Scientist: The target is a DUF1444 family protein from the Terrabacteria group, possibly a single domain of it: MAETERDDFDGTIVEFWREDEFIGMVFWDGEVPVLQIYPDGDGDVQDLDVRELQRLLDTAVQIIDPHAFDEDMNELREAVAAAADEPDDLHPATAILLAEFDEKAAYRTDDGEGFFRRGDAEAFIEKCEELDLGVVEMEGFDLEGVNLIPRPTLNLVVTPQKMMSWSEFRTYANATAADTLRFWPSRSSLVIAFVIQQPDTETIVA

The starting binder is a nanobody, numbered sequentially along its chain: QVQLQESGGGLVQAGGSLRLSCAASGSISRINVSGWYRQAPGKQREFVAISANGEEMYAGSVKGRFTISRDNAKNTVYLQMNSLEPEDTAVYYCNVLTRGSFYWGQGTQVTVSA

The two are predicted to dock like this:
């Protein structure tokens, strides 16, 4: 994957190469990210690894998004707010969710972050939809005794799309979390941690 | 360490009223979130009322009949229950969120007779 600027495109583009063969590119067309895939050197259809393509596209869209700086600043503000002892603007719906799942965590850190086994994690996502809350981050760990072992490939971050209403984004985020969790390992040591978003754009580490 | 004690439960006839109290003691910096939950026999604990960040929410089955309030000087949370129905019979629990942790009371029984 290579970053570049070209005279025939407005802004940065991301090119995909297999060794020295050009595969395609991603660019911002003014409204949306666009992927173009080109034939190989013989003019034949290219076969692409779906999982590798997904990873590359996620990275490429972050690079070409003209609003990436604004989104980074919002993430920083939310991280600083989440580091406080207690959120100043905790929504009542979030408080209901956190209270209902307080005793269901398989592990809880000293600062209150909960880690849930699959069944409770699935119920957590479902309850978020009921309470008008969105799951925007989900991370998988293996719990061995009292040790949390991070699993970096078990990670989901859902970002707001500029054209979505809150209710559209909430439902999209929760559906994505539920679908993603279905594909995570079924081993008994798996525990899941969440970050949720309230309707007023604040995020809460659950 | 925070400790909660509910009081004010008891037996009341349908249509009557009760006021539950939840006194918080111990190392309390500030109570931003307080709530009431209830559990009827054989059922899961369910949400009744919550006060968070100056806003209140109520379960649909109690809206208009129950009122949550707080006296910060006494570190006490209240639930005023009016127009009680037999379906309100349950053990009522209070909770508070303070210093990043939820604390739960041990519960007080409310029984509403027909």
């Amino acid at each position: 994957m290579a970053e570049t600027e070209r005279d025939d495109f407005d802004g940065t583009i991301v090119e995909f190469w297999r060794e020295d063969e050009f595969i395609g590119m991603v660019f911002w067309d003014g409204e949306v990210p666009v992927l173009q895939i080109y034939p190989d050197g013989d003019g034949d259809v290219q076969d692409l690894d779906v999982r590798e393509l997904q990873r590359l596209l996620d990275t490429a869209v972050q690079i070409i998004d003209p609003h990436a700086f604004d989104e980074d600043m919002n993430e920083l503000r939310e991280a600083v707010a989440a580091a406080a002892d207690e959120p100043d603007d905790l929504h009542p719906a979030t408080a209901i969710l956190l209270a209902e799942f307080d005793e269901k965590a398989a592990y809880r850190t000293d600062d209150g972050e909960g880690f849930f086994r699959r069944g409770d994690a699935e119920a957590f996502i479902e309850k978020c939809e009921e309470l008008d809350l969105g799951v925007v981050e989900m991370e998988g760990f293996d719990l061995e005794g009292v040790n949390l072992i991070p699993r970096p490939t078990l990670n989901l971050v859902v970002t707001p799309q500029k054209m979505m209403s809150w209710s559209e984004f909430r439902t999209y985020a929760n559906a994505t979390a539920a679908d993603t969790l279905r594909f995570w390992p079924s081993r008994s040591s798996l525990v899941i941690a969440f970050v949720i978003q309230q309707p007023d754009t604040e995020t809460i580490v659950a | 360490q925070v400790q909660l004690q509910e009081s004010g439960g008891g037996l009341v006839q349908a249509g009557g009223s009760l006021r539950l109290s939840c006194a918080a003691s111990g190392s309390i910096s500030r109570i931003n979130v307080s709530g009431w939950y209830r559990q009827a026999p054989g059922k899961q604990r369910e949400f009744v009322a919550i006060s968070a960040n100056g806003e209140e929410m109520y379960a649909g089955s109690v809206k208009g009949r129950f009122t949550i309030s707080r006296d910060n000087a006494k570190n006490t949370v209240y639930l005023q229950m009016n127009s009680l129905e037999p379906e309100d019979t349950a053990v009522y629990y209070c909770n508070v969120l303070t210093r990043g942790s939820f604390y739960w009371g041990q519960g007080t029984q409310v029984t509403v007779s027909a």

How does it sit?

Colleague: The structures and binding changes are all computed predictions, not observations. The binder's Phe47, Ile50, Ala52, Glu55 and Met57 cover the target's helix around Pro92 and Ile96. Further along, the binder's Tyr37, Phe102 and Trp104 meet target Ala99, and its Arg45 forms a salt bridge with target Glu103. CDR2 and CDR3 also hydrogen-bond to the target loop carrying Glu86 and Asp88.

Scientist: I'm tempted to drop the mutant with tyrosine in place of Phe102. Would I miss a better binder?

Colleague: No, predicted binding declines sharply. This CDR3 phenylalanine rests against the target's Leu98, Ala99 and Asp102. The added hydroxyl may be awkward to accommodate there, but the mutant has no reliable pose to check.

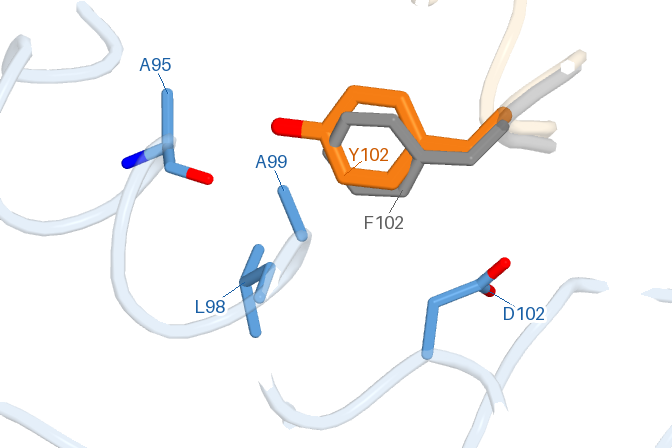
Tyrosine in place of Phe102, overlaid on the earlier pose near target Leu98, Ala99 and Asp102, with the old side chain gray, the new orange and the target blue. These views use one predicted model apiece and draw its polar contacts as dashes; the description keeps to bonds found in a majority of the models.

Scientist: Does histidine in place of Ala52 disrupt association with the target?

Colleague: Yes, severely, in the prediction. This CDR2 alanine lies against target Pro92. The mutant cannot be placed confidently; perhaps a bulky, polar ring fits that spot poorly.

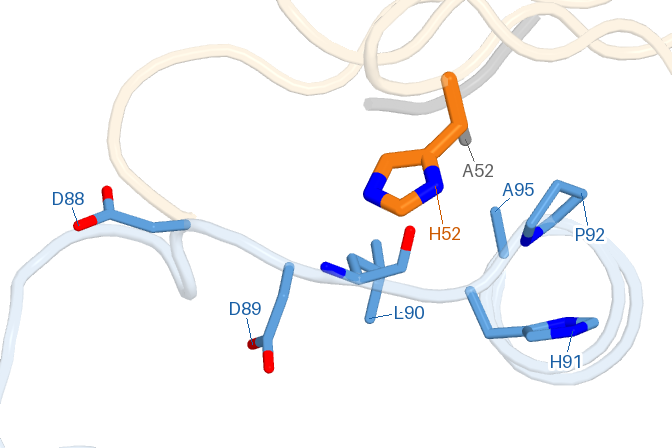
Histidine in place of Ala52, overlaid on the earlier pose near target Leu90 and Pro92.

Scientist: Do threonine in place of Asn53 and alanine in place of Gly100 together reduce binding?

Colleague: Yes, a large reduction is predicted, with no dependable pose. In CDR2, Asn53 hydrogen-bonds to the backbone of target Asp88 and touches Asp89, while Gly100 in CDR3 only grazes the target. Losing that bond or glycine's flexibility could be responsible.

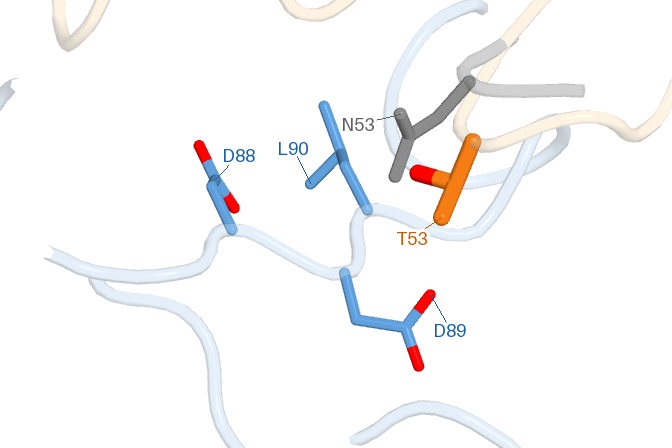
Threonine in place of Asn53, near target Asp88, Asp89 and Leu90.

Scientist: Would dropping histidine in place of Arg30 mean missing a better binder?

Colleague: No, it is expected to bind about the same. Neither side chain at this CDR1 position keeps contact with the target.

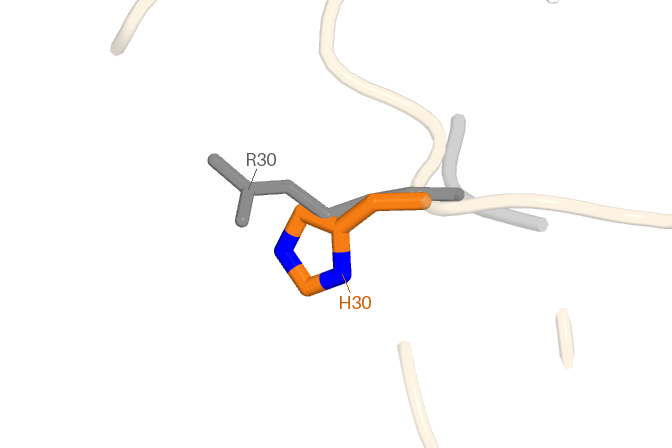
Histidine in place of Arg30, with no target residue close enough to draw.

Scientist: Does valine in place of Ala52 disrupt association?

Colleague: No, predicted association is promoted, making this the current lead. Valine keeps the contact with target Pro92 and reaches Leu90 too, although the binder's Ile50 loses target Pro92 and its Met57 loses Ala93. Given the histidine result, the site seems to suit a modestly larger, nonpolar group.

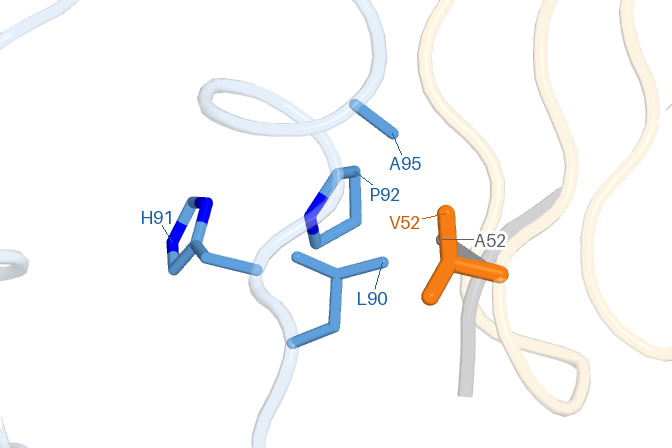
Valine in place of Ala52, near target Leu90 and Pro92.

Scientist: On that lead, does glycine in place of Leu97 reduce binding?

Colleague: Yes, predicted binding falls. Glycine loses the leucine's packing against target Glu86, and the binder's Arg99 and Gly100 lose their backbone hydrogen bonds to that residue. New contacts elsewhere, with target Ala95, Leu98 and Val205, don't compensate. Leucine probably helps hold CDR3 in position.

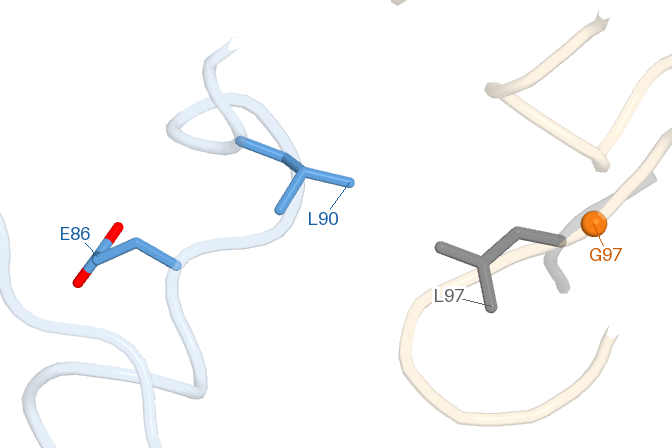
Glycine in place of Leu97, near target Glu86 and Leu90.

Scientist: I'm inclined to drop histidine in place of Arg99. Would I miss a better binder?

Colleague: No, modelled binding is about level with the current lead. Histidine keeps the backbone hydrogen bond to target Glu86 and adds packing and hydrogen bonds with Asp85. Those extra contacts bring no evident benefit, so Arg99 stays.

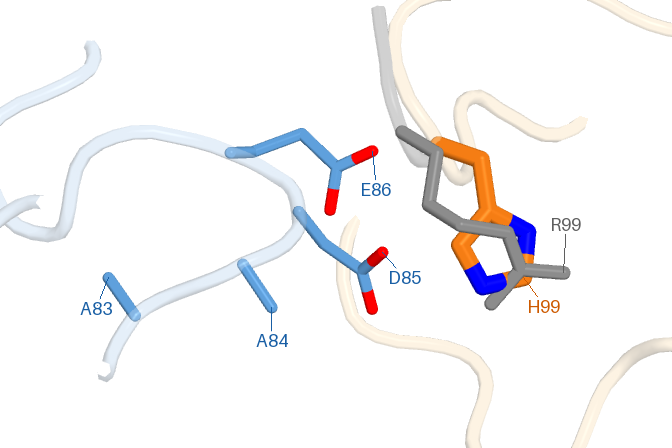
Histidine in place of Arg99, near target Asp85 and Glu86.

Scientist: Does histidine in place of Thr98 disrupt association?

Colleague: No, predicted association is essentially unaffected, and the lead stands. Threonine only brushes target Glu86, and histidine brushes Asp85 and Glu86, so neither seems to contribute much.

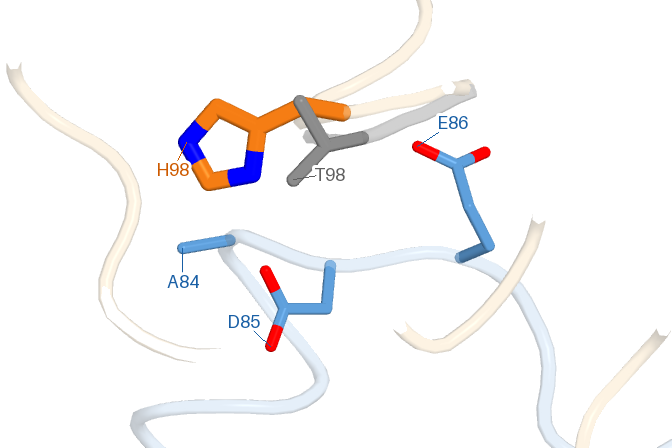
Histidine in place of Thr98, near target Asp85 and Glu86.

Scientist: Does alanine in place of Val33 reduce binding?

Colleague: Yes, it is predicted to. This CDR1 valine packs against target Glu86, whereas alanine just skims Leu90 and Ala95. The binder's Leu97, Arg99 and Gly100 also lose their hold on Glu86, though its Met57 regains target Ala93. Valine's bulk may support that whole cluster.

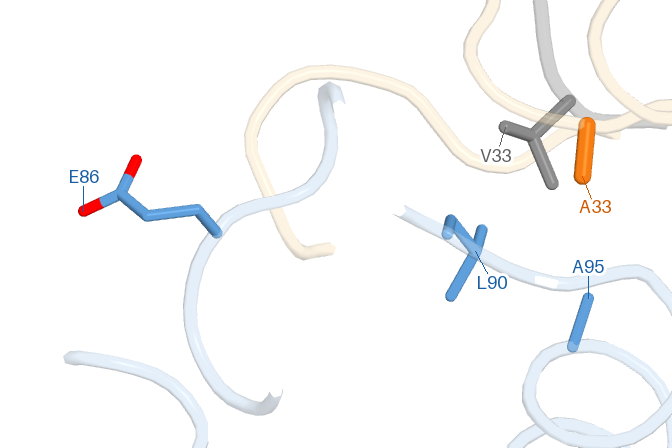
Alanine in place of Val33, near target Glu86, Leu90 and Ala95.

Scientist: If I drop leucine in place of Ser101, do I miss a better binder?

Colleague: Yes, keep it; it is predicted to bind better and becomes the current lead, retaining Val52. Serine has no lasting contact, while leucine reaches from CDR3 to Gly112 on a target strand. The longer nonpolar side chain plausibly covers surface that serine leaves open.

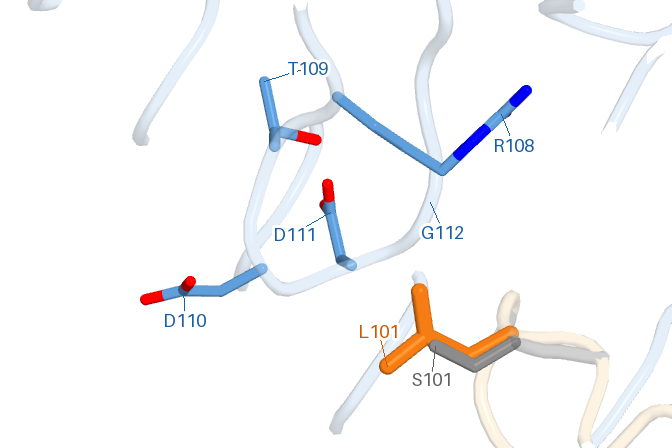
Leucine in place of Ser101, near target Asp111 and Gly112.

Scientist: Do histidine in place of Thr98 and arginine in place of Gly100 together disrupt association?

Colleague: No, computed association improves, and both join the current lead. Position 98 goes from no stable contact to grazing target Glu86. Position 100 trades slight contact with target Asp111 and Gly112 for a backbone hydrogen bond to Glu86. Arginine's charge may suit this acidic region, though no salt bridge appears. Histidine alone was neutral on the previous lead, which hints at arginine, but the pair may act jointly.

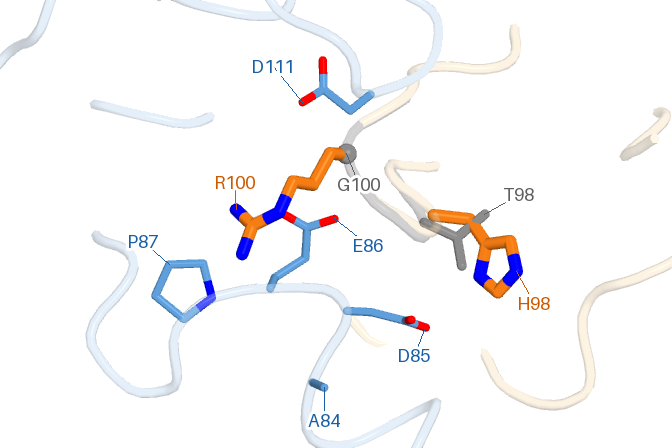
Arginine in place of Gly100 and histidine in place of Thr98, near target Asp85, Glu86 and Asp111, with the old binder overlaid on the new pose.

Scientist: Does leucine in place of Ile50 reduce binding?

Colleague: Yes, greatly, by prediction. Leucine keeps this CDR2 position's contacts with target Ala95 and Ile96 and adds Pro92, while the binder's Val33 gains target Leu90. However, the binder's Arg100 loses its bond to target Glu86. Different branching may shift the fit, but the contacts hardly explain so large a loss.

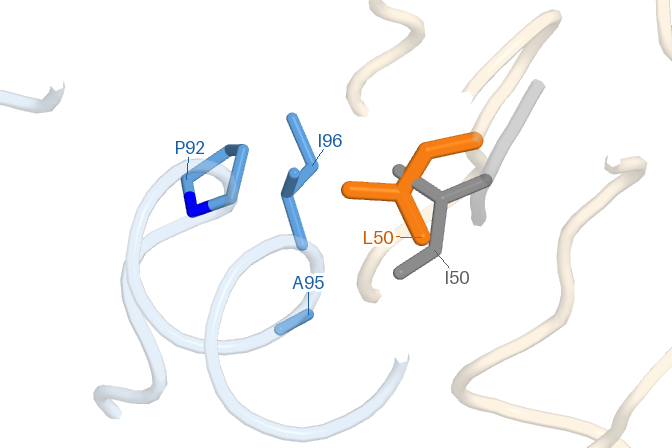
Leucine in place of Ile50, near target Pro92, Ala95 and Ile96.

Scientist: I'm tempted to drop the mutant combining arginine in place of Asn32 with tyrosine in place of Phe102. Would I miss a better binder?

Colleague: No, drop it; predicted binding declines. Asn32 in CDR1 has no steady contact, whereas arginine forms a salt bridge with target Asp88 and a hydrogen bond to Glu86's backbone. Tyrosine keeps phenylalanine's packing and bonds to the backbone of target Ala95. These gains don't explain the decline. Burying polar groups may cost more than it returns, and tyrosine's earlier result makes it a suspect, but neither substitution is isolated here.

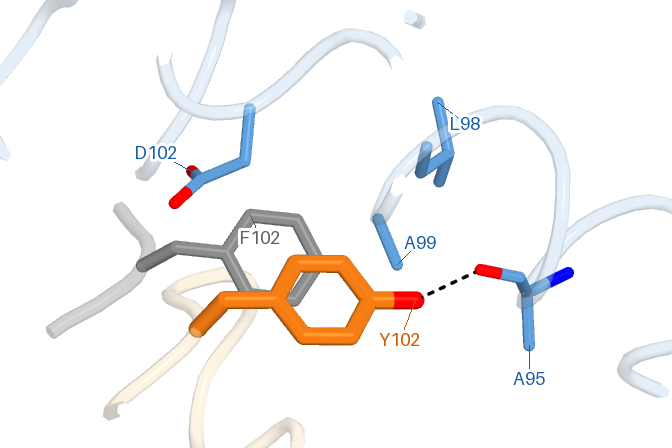
Tyrosine in place of Phe102, near target Ala95, Leu98, Ala99 and Asp102.

Scientist: Do glutamate in place of Leu97 and glycine in place of Arg100 disrupt association?

Colleague: Yes, predicted association suffers badly, and no trustworthy pose emerges. Both original residues engage target Glu86, through packing and a backbone hydrogen bond respectively. Adding negative charge and removing positive charge near an acidic loop is probably unfavorable, though their shares can't be separated.

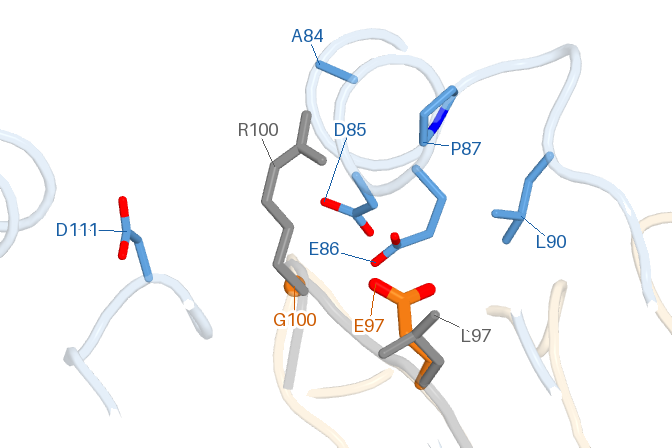
Glutamate in place of Leu97 and glycine in place of Arg100, overlaid on the earlier pose near target Asp85, Glu86 and Leu90.

Scientist: Does proline in place of Arg30 reduce binding?

Colleague: No, predicted binding holds, and the lead is unchanged. Proline, like arginine and histidine, makes no persistent target contact here.

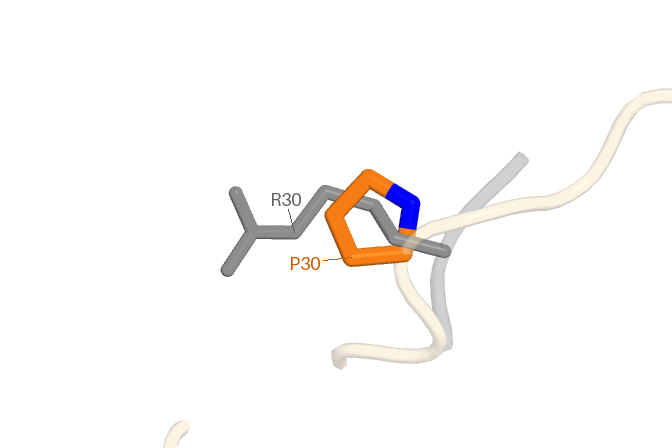
Proline in place of Arg30, with the old binder overlaid on the new pose and no target residue close enough to draw.

Scientist: Which design comes out best overall?

Colleague: The one carrying Val52, His98, Arg100 and Leu101, which has a confidently modelled interface and is predicted to bind far better than the start: QVQLQESGGGLVQAGGSLRLSCAASGSISRINVSGWYRQAPGKQREFVAISVNGEEMYAGSVKGRFTISRDNAKNTVYLQMNSLEPEDTAVYYCNVLHRRLFYWGQGTQVTVSA

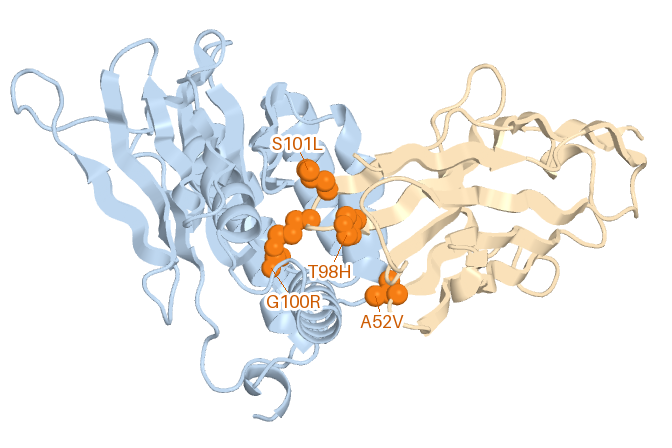
The final complex, with the target pale blue, the binder pale orange and side chains differing from the start as orange spheres.

Scientist: So what does this target want from a binder?

Colleague: The predictions favor close nonpolar packing along its helix from Pro92 to Ala99. On the binder, that means isoleucine at 50, compact valine at 52 and phenylalanine at 102. Tyr37, Phe47, Glu55, Met57, Trp104 and the Arg45 salt bridge persist there, though none was varied.

At the target's acidic loop, they favor binder Val33 and Leu97 for their bulk, with CDR3's backbone bonded to target Glu86. Arg100 paired with His98 is favored, as is Leu101, although its contact with target Gly112 isn't evident in the final complex. Binder position 30 is tolerant, and 99 accepts histidine.

They disfavor histidine at 52, leucine at 50, tyrosine at 102, shrinking 33 or 97, and probably negative charge near target Glu86. Extra hydrogen bonds alone are no assurance of better predicted binding.